The starting design is a 71-residue helical minibinder that rests against the acyl-coenzyme A thioesterase THEM4 from an unclassified gammaproteobacterium. Every structure and binding effect described here is computed, not measured.

Target sequence: MTESSQVQERVILLLRRKFLELDLDVRIPPPVFTAMQGSVIAFDGVNHTMQARFPVTESTLNPFGNMQGGMIAAAIDNTLGPLSMLAAPPNYTRNLEIKYRRPVSGGTEYLDVHCRLEERKNRQLIFSAIVTDADGEEFASARAVHWILEMKK

Starting design: NDDLLDADDVIIFLSFADSFDSPEDALEYARERFGIDLERLERSLDESDSEEDREIYQQAKDFFERLEAEQ

Modelled complex:
């Protein structure tokens, strides 16, 4: 078992235990994360960061042979989701703003998404993300706003 | 039965600790559902050899101390 597969197993278990404790019937991993063949590479519960990896597959390519911008957005949102669920009460994406800096060629093996919780303002969560390849070259950056669902305990 | 707190339990609790209507409810829930209280947090801080776990315990201790000050 690799170090990254140990991280992914821990994150899956943390999420499942949390949602069981909250009595919420959810699917972990979510179907969309599995469909994109995502994997969790790193998680920092102290500083609220997560790194997830997504292969660039034939099914993600636009007519020009580059990864579709919407698929890059999905990779970002699929990393923000689990991070947000371990950093805060249940919440949902309200806003996701992406700057696409370089096209992701179909020859690219995978992308890494690096997310961080930057700030909490009452019921709003502010995240940042960057998307890199294996060499650490930046392909996109993002800012996201999530809203915390009101839950009484 | 004086085992250290499971740092993953602490991570989970902290992730929704702000969802309670009152500090008293949060403290009671932590004790009853997770076995988390200041005494066990302090023991876990003193005895753990994991830097990451100690940072998690410290975040929880700071949270509990704030809540108790608000009572």
């Amino acid at each position: 078992m690799t170090e990254s597969s140990q991280v992914q197993e821990r994150v899956i278990l943390l999420l499942r235990r949390k949602f069981l404790e909250l009595d919420l019937d959810v699917r972990i991993p979510p179907p969309v994360f599995t469909a994109m063949q995502g994997s969790v590479i790193a998680f920092d519960g102290v500083n609220h960061t997560m790194q997830a990896r997504f292969p660039v597959t034939e099914s993600t390519l636009n007519p020009f042979g580059n990864m579709q911008g919407g698929m890059i957005a999905a990779a970002i949102d699929n990393t923000l989701g689990p991070l947000s669920m371990l950093a805060a009460p249940p919440n949902y994406t309200r806003n996701l703003e992406i700057k696409y800096r370089r096209p992701v060629s179909g020859g690219t093996e995978y992308l890494d998404v690096h997310c961080r919780l930057e700030e909490r303002k009452n019921r709003q969560l502010i995240f940042s993300a960057i998307v890199t390849d294996a060499d650490g070259e930046e392909f996109a950056s993002a800012r996201a706003v999530h809203w915390i669902l009101e839950m009484k305990k | 039965n004086d085992d250290l707190l499971d740092a993953d339990d602490v991570i989970i609790f902290l992730s929704f600790a702000d969802s309670f209507d009152s500090p008293e409810d949060a403290l009671e829930y932590a004790r009853e559902r997770f076995g988390i209280d200041l005494e066990r947090l302090e023991r876990s801080l003193d005895e753990s050899d994991s830097e990451e776990d100690r940072e998690i315990y410290q975040q929880a201790k700071d949270f509990f101390e704030r809540l108790e000050a608000e009572q």

The binder's first helix lies along a target helix rich in basic residues. Binder Asp8 and Asp9 form salt bridges with target Arg10 and Arg17, while binder Ile12 and Phe16 cover the stretch from target Leu14 to Leu22. Farther along, binder Asp18 pairs with target Arg120. From the second helix, binder Tyr29, Arg33 and Phe34 gather around target Glu21, and the fourth helix leans on target Val46.

## Design 1: Asp25Asn

Introducing Asp25Asn is predicted to lower binding. Asp25, in the binder's second helix, has no lasting target contact, and the neutral asparagine only grazes target Lys153. Binder Asp21 also loses its salt bridge to target Lys152, so removing negative charge near these lysines may be unhelpful. The starting design remains the template, the best design so far and the basis for the next.

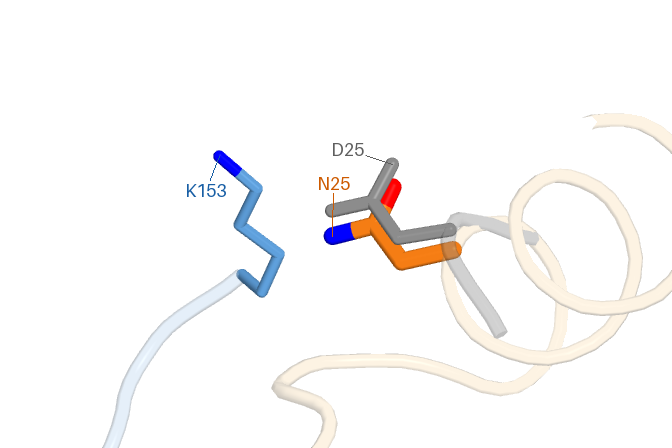
Asp25Asn is shown near target Lys153, with the old side chain in gray, the new one in orange and target residues in blue. Throughout, dashed lines are the polar contacts of just the one model drawn; the text counts only contacts that most of the models share.

## Design 2: Ser19Leu

Ser19Leu leaves the binder's modelled hold on the target tighter than the template's. At the end of the first helix, serine only brushes the target's loops, whereas leucine settles against target Pro89 and Met151. Covering these nonpolar side chains probably outweighs the contacts lost elsewhere, including the salt bridge from binder Asp21 to target Lys152. This design becomes the template.

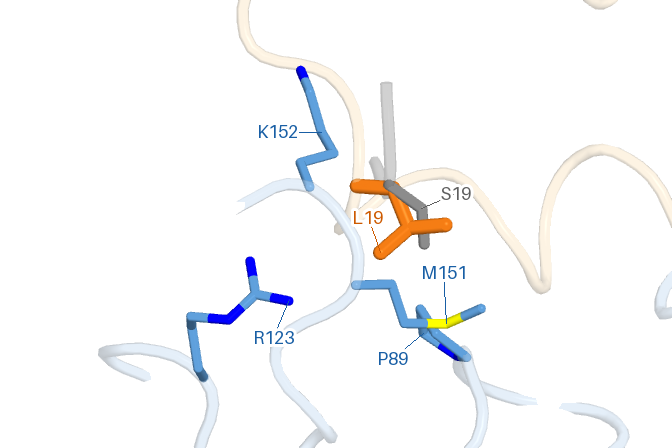
Ser19Leu is shown with target Pro89, Arg123, Met151 and Lys152.

## Design 3: Phe16Asn

The binder with Phe16Asn is predicted to underperform the template by a wide margin. The phenyl ring spans target Lys18, Glu21 and Leu22. Asparagine keeps contact with the lysine and leucine and adds a hydrogen bond to the lysine, but no longer reaches the glutamate. That bond appears to be a poor exchange for a broad nonpolar surface, and Phe16 stays.

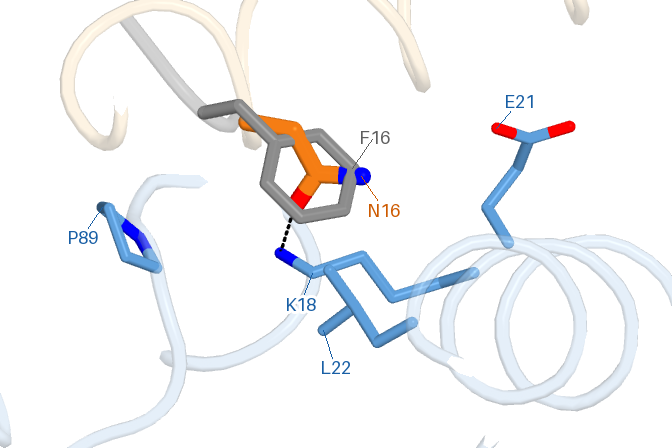
Phe16Asn is shown with target Lys18, Glu21, Leu22 and Pro89.

## Design 4: Asp9Trp, Ser15Glu and Glu52Tyr

The computed effect of Asp9Trp, Ser15Glu and Glu52Tyr on binding is strongly negative. In the template, Asp9 and Glu52 pair with target Arg17 and Arg10, while Ser15 hydrogen-bonds to target Lys18 and touches target Leu86. The variant cannot be placed reliably, so its contacts are unknown. Lost charge pairs or crowding at binder position 15 could contribute, and none of the substitutions is kept.

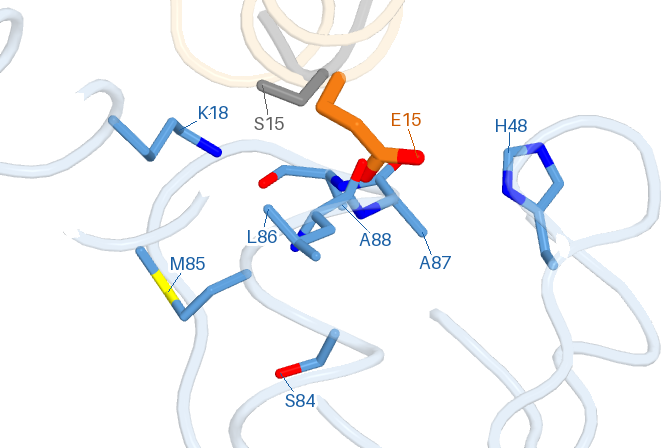
Ser15Glu is overlaid on the template's pose near target Lys18, Met85, Leu86 and Ala87.

## Design 5: Asp8Arg, Ile12Thr and Phe34Thr

Following Asp8Arg, Ile12Thr and Phe34Thr, the complex is predicted to be far less stable. No dependable binding arrangement emerges, but the old contacts suggest reasons. Arginine puts a positive charge where binder Asp8 pairs with target Arg10, and the threonines offer less nonpolar surface to target Leu14, Lys18 and Glu21. The template is unchanged.

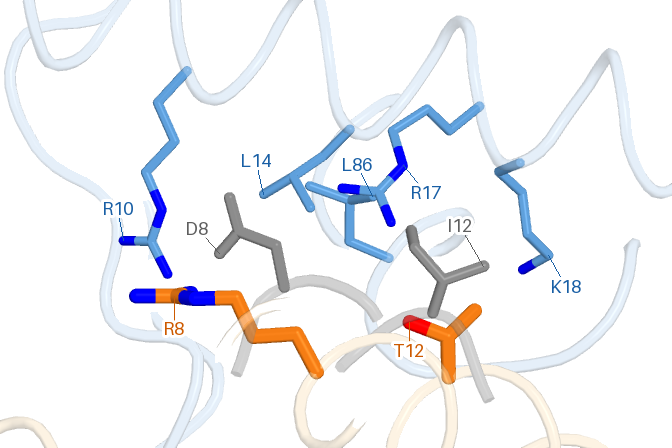
Asp8Arg and Ile12Thr are overlaid on the template's pose near target Arg10, Leu14, Arg17 and Lys18.

## Design 6: Arg33Trp

Once Arg33Trp is introduced, the modelled interaction weakens sharply. Binder Arg33 lies against target Glu21 and forms a salt bridge with it, whereas tryptophan scarcely reaches it. A large ring apparently cannot replace a flexible, positively charged side chain here, so the arginine stays.

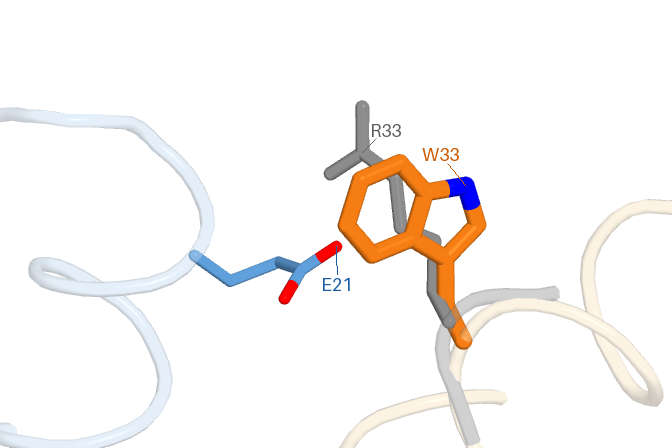
Arg33Trp is shown beside target Glu21.

## Design 7: Phe16Ile, Glu52Phe and Gln59Leu

Introducing Phe16Ile, Glu52Phe and Gln59Leu is expected to lower binding greatly. Isoleucine loses the ring's contact with target Glu21. In the binder's fourth helix, Phe52 trades a salt bridge with target Arg10 for packing against target Arg10, Asp44 and Val46, and Leu59 gives up a hydrogen bond to that valine's backbone. The added packing seems unable to cover these losses, and the set is dropped.

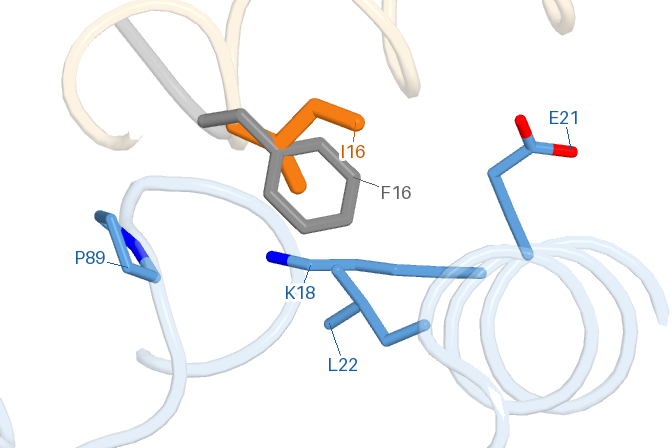
Phe16Ile is shown with target Lys18, Glu21, Leu22 and Pro89.

## Design 8: Ile11Glu

Ile11Glu leaves the binder's predicted hold much looser. Ile11, in the first helix, only skims target Arg10, Leu14 and Leu86, yet the variant has no well-defined position on the target. Such light contacts do not explain so large a loss, though placing a charge beside the leucines may be costly. The template keeps Ile11.

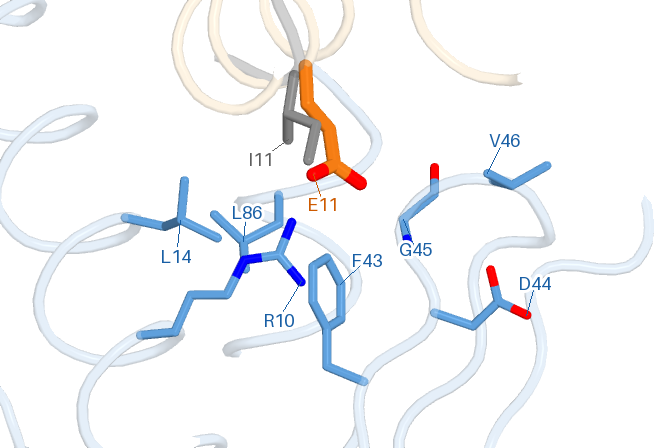
Ile11Glu is overlaid on the template's pose near target Arg10, Leu14, Phe43 and Leu86.

## Design 9: Glu55Ala

The binder with Glu55Ala roughly matches the template in predicted binding. Both side chains touch target Val46 from the fourth helix, which suggests that this contact needs only the atoms nearest the backbone and gains little from the carboxylate. With no clear improvement, the template stands.

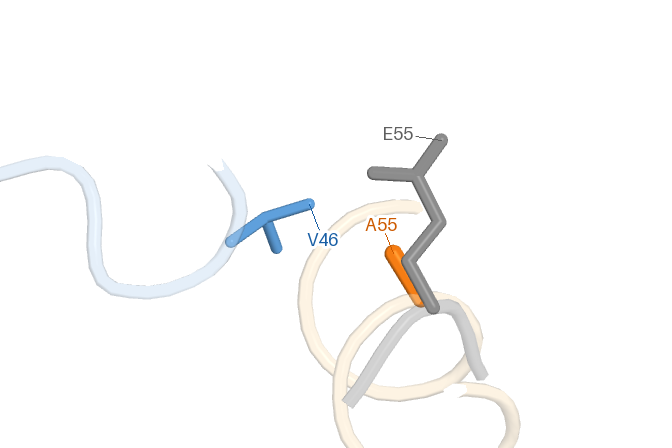
Glu55Ala is shown beside target Val46.

## Design 10: Ile11Phe, Ser15Leu and Phe34Tyr

The predicted effect of Ile11Phe, Ser15Leu and Phe34Tyr is severely negative. Each side chain grows, and leucine cannot make the hydrogen bond that binder Ser15 offers target Lys18. Crowding near target Leu86 is plausible, but there is no trustworthy bound structure in which to check it. The set is discarded.

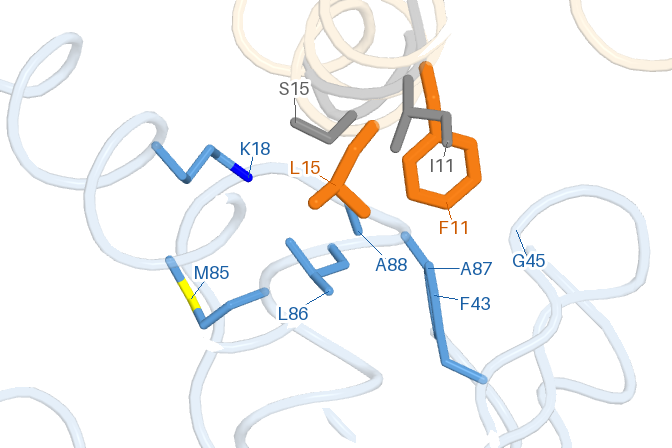
Ser15Leu and Ile11Phe are overlaid on the template's pose near target Lys18, Phe43, Met85 and Leu86.

## Design 11: Phe16Met, Arg33Lys and Gln59Arg

Following Phe16Met, Arg33Lys and Gln59Arg, the modelled complex is less stable. Methionine preserves the ring's packing partners, and binder Arg59 rests on target Val46 while keeping the hydrogen bond to its backbone. Binder Lys33, however, loses the salt bridge to target Glu21. Lysine's shorter reach may matter, although this combination cannot isolate it. The template is retained.

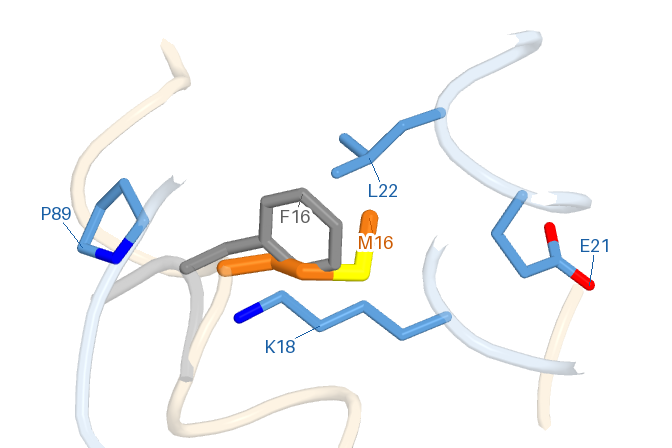
Phe16Met is shown with target Lys18, Glu21, Leu22 and Pro89.

## Design 12: Asp8Trp

Once Asp8Trp is introduced, the interaction is predicted to weaken. Tryptophan spreads over target Arg10, Val11, Leu14 and Phe43, and binder Asp6 takes over the salt bridge to the arginine. Elsewhere, binder Gln59 loses its hydrogen bond, and binder Asp18 and Arg33 lose packing contacts. The bulky ring may shift the binder enough to cost more than it gains locally, and Asp8 stays.

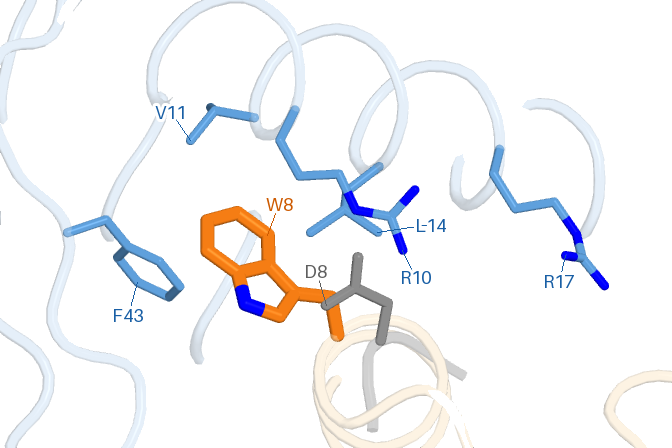
Asp8Trp is shown with target Arg10, Val11, Leu14, Arg17 and Phe43.

## Design 13: Arg33Met

Introducing Arg33Met is predicted to lower binding steeply, and the variant's placement is uncertain. Methionine is long and flexible but cannot form a salt bridge with target Glu21. Together with the tryptophan and lysine designs, this suggests that binder position 33 needs both charge and reach. Arginine is retained.

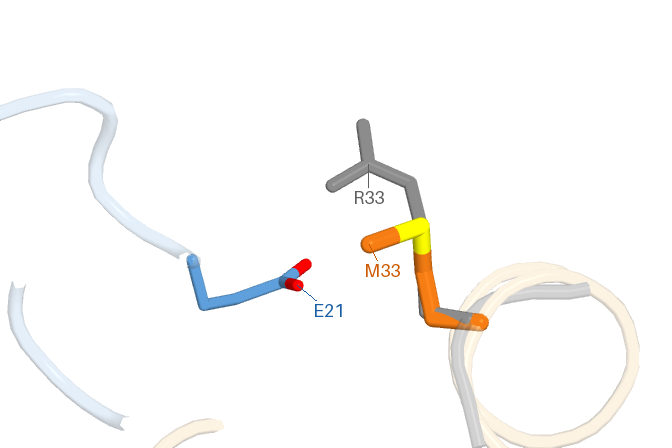
Arg33Met is overlaid on the template's pose beside target Glu21.

## Design 14: Asp18Glu

Asp18Glu leaves the computed hold about as it was. Either acid, near the end of the first helix, pairs with target Arg120 and touches target Pro89 and Ile148. Glutamate adds packing against the arginine, but its extra length brings no evident benefit, so the template keeps aspartate.

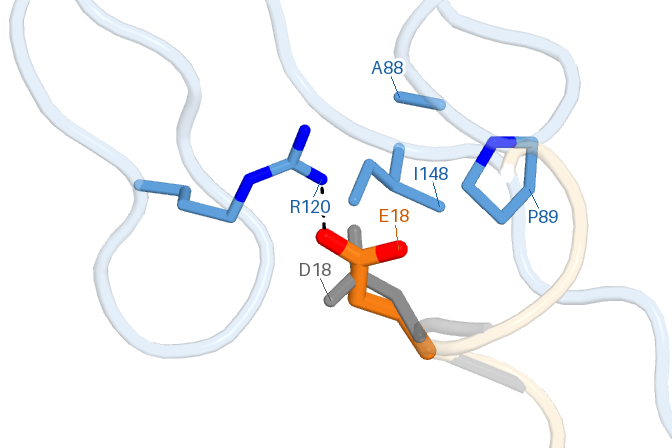
Asp18Glu is shown with target Ala88, Pro89, Arg120 and Ile148.

## Design 15: Phe16Leu, Asp18Glu and Phe34Met

The binder with Phe16Leu, Asp18Glu and Phe34Met is expected to fall far short of the template. Binder Leu16 no longer reaches target Glu21, and binder Met34 makes no sustained contact. Since Asp18Glu is about neutral alone and keeps its salt bridge here, losing one or both aromatic rings is the likelier cause. The set is not carried forward.

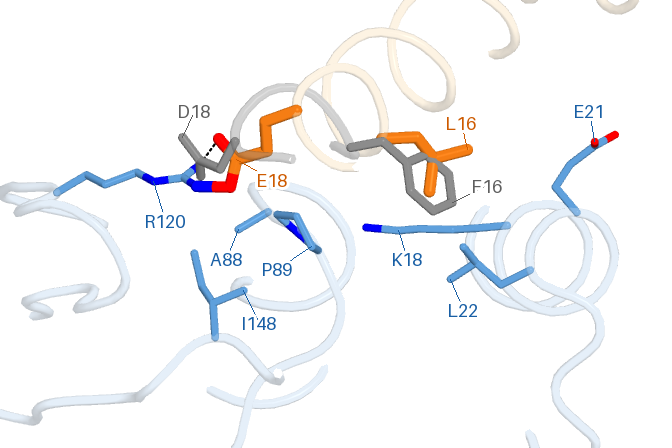
Phe16Leu and Asp18Glu are shown with target Lys18, Glu21, Leu22, Pro89 and Arg120.

## Design 16: Ile11Glu, Glu52Ile and Glu55Val

The modelled effect of Ile11Glu, Glu52Ile and Glu55Val is strongly negative, with no convincing bound arrangement. Isoleucine cannot maintain the salt bridge from binder Glu52 to target Arg10, and any contact of the new valine with target Val46 is unresolved. Ile11Glu is very damaging alone and could account for the result. The template is unchanged.

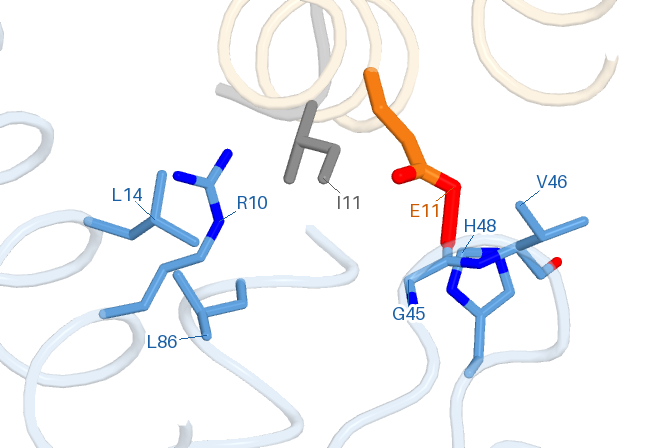
Ile11Glu is shown with target Arg10, Leu14, Val46 and Leu86.

## Design 17: Asp9Ser, Ile12Val and Glu55Ala

Following Asp9Ser, Ile12Val and Glu55Ala, the complex is predicted to be more stable. Serine gives up the salt bridge to target Arg17, while valine touches that arginine as well as target Leu14 and Lys18. Alanine stays against target Val46. Binder Ser15 and Leu19 gain backbone hydrogen bonds with target Lys18 and Lys153, respectively.

Smaller side chains may let the first helix seat more closely. Glu55Ala is about neutral alone and the others are untested singly, so no one substitution earns the credit. All three enter the template.

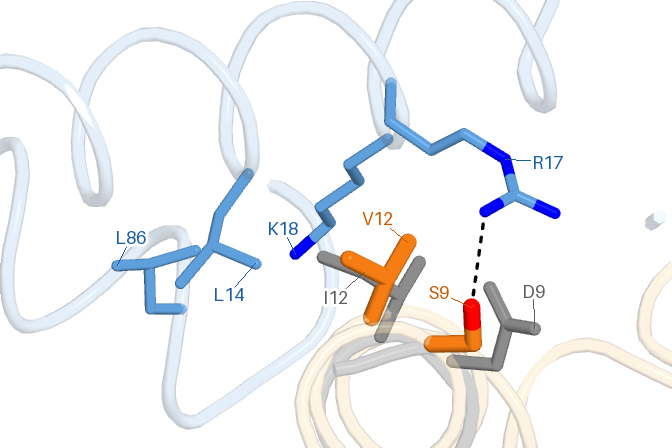
Ile12Val and Asp9Ser are shown with target Leu14, Arg17, Lys18 and Leu86.

## Design 18: Leu19Gln

Once Leu19Gln is introduced, the predicted interaction weakens relative to the new template. Glutamine loses leucine's packing against target Pro89 and Met151, and only brushes target Lys153, without the hydrogen bond between backbones. As with serine, a polar side chain seems ill suited to this patch, and leucine stays.

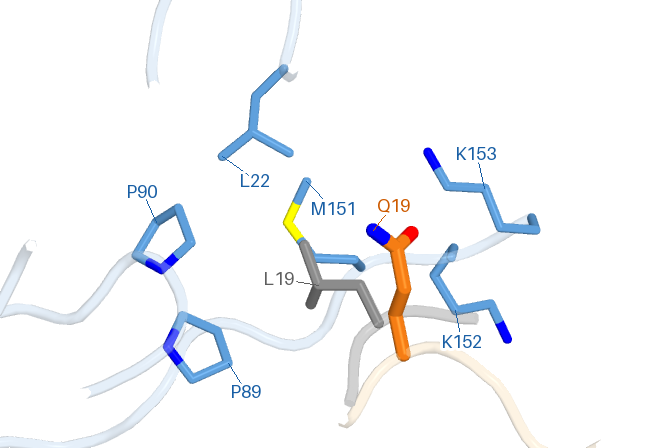
Leu19Gln is shown with target Leu22, Pro89, Met151 and Lys153.

## The resulting binder

Design 17 is the best overall. It carries Asp9Ser, Ile12Val, Ser19Leu and Glu55Ala and is predicted to bind far better than the starting design, with a confidently modelled interface.

Final sequence: NDDLLDADSVIVFLSFADLFDSPEDALEYARERFGIDLERLERSLDESDSEEDRAIYQQAKDFFERLEAEQ

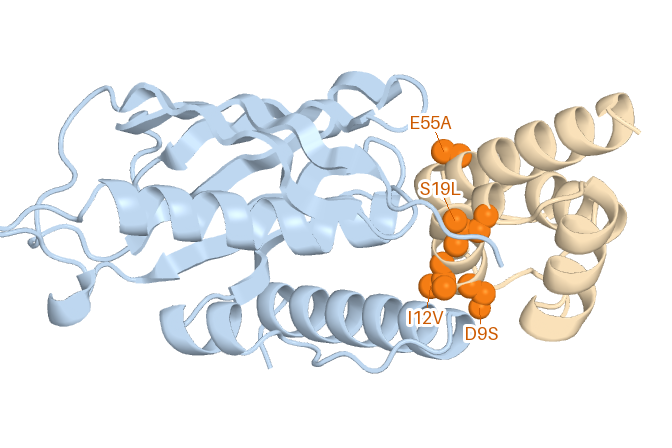
The final complex is shown with the target in pale blue, the binder in pale orange and the side chains that differ from the start as orange spheres.

## What this target wants

Along the binder's first helix, the predictions favor a largely nonpolar face with an acid at each end. Binder Asp8 pairs with target Arg10, and either aspartate or glutamate at position 18 pairs with target Arg120. Between them, binder Val12 and Phe16 cover the target helix, while the small Ser15 hydrogen-bonds to target Lys18. Leucine at position 19, against target Pro89 and Met151, is the only gain traced to a single substitution.

In the second helix, the predictions favor Arg33 paired with target Glu21 and accompanied by the binder's aromatic Tyr29 and Phe34. In the fourth, alanine suffices at position 55, while binder Ile56 touches target Val46 and binder Gln59 hydrogen-bonds to its backbone.

They disfavor replacing binder Arg33 or Phe16, putting an acid at position 11 or a polar side chain at 19, and adding bulky rings near the start of the first helix. An added contact helps only if the rest of the interface stays seated, and a salt bridge such as that of binder Asp9 can be given up in a design predicted to bind better.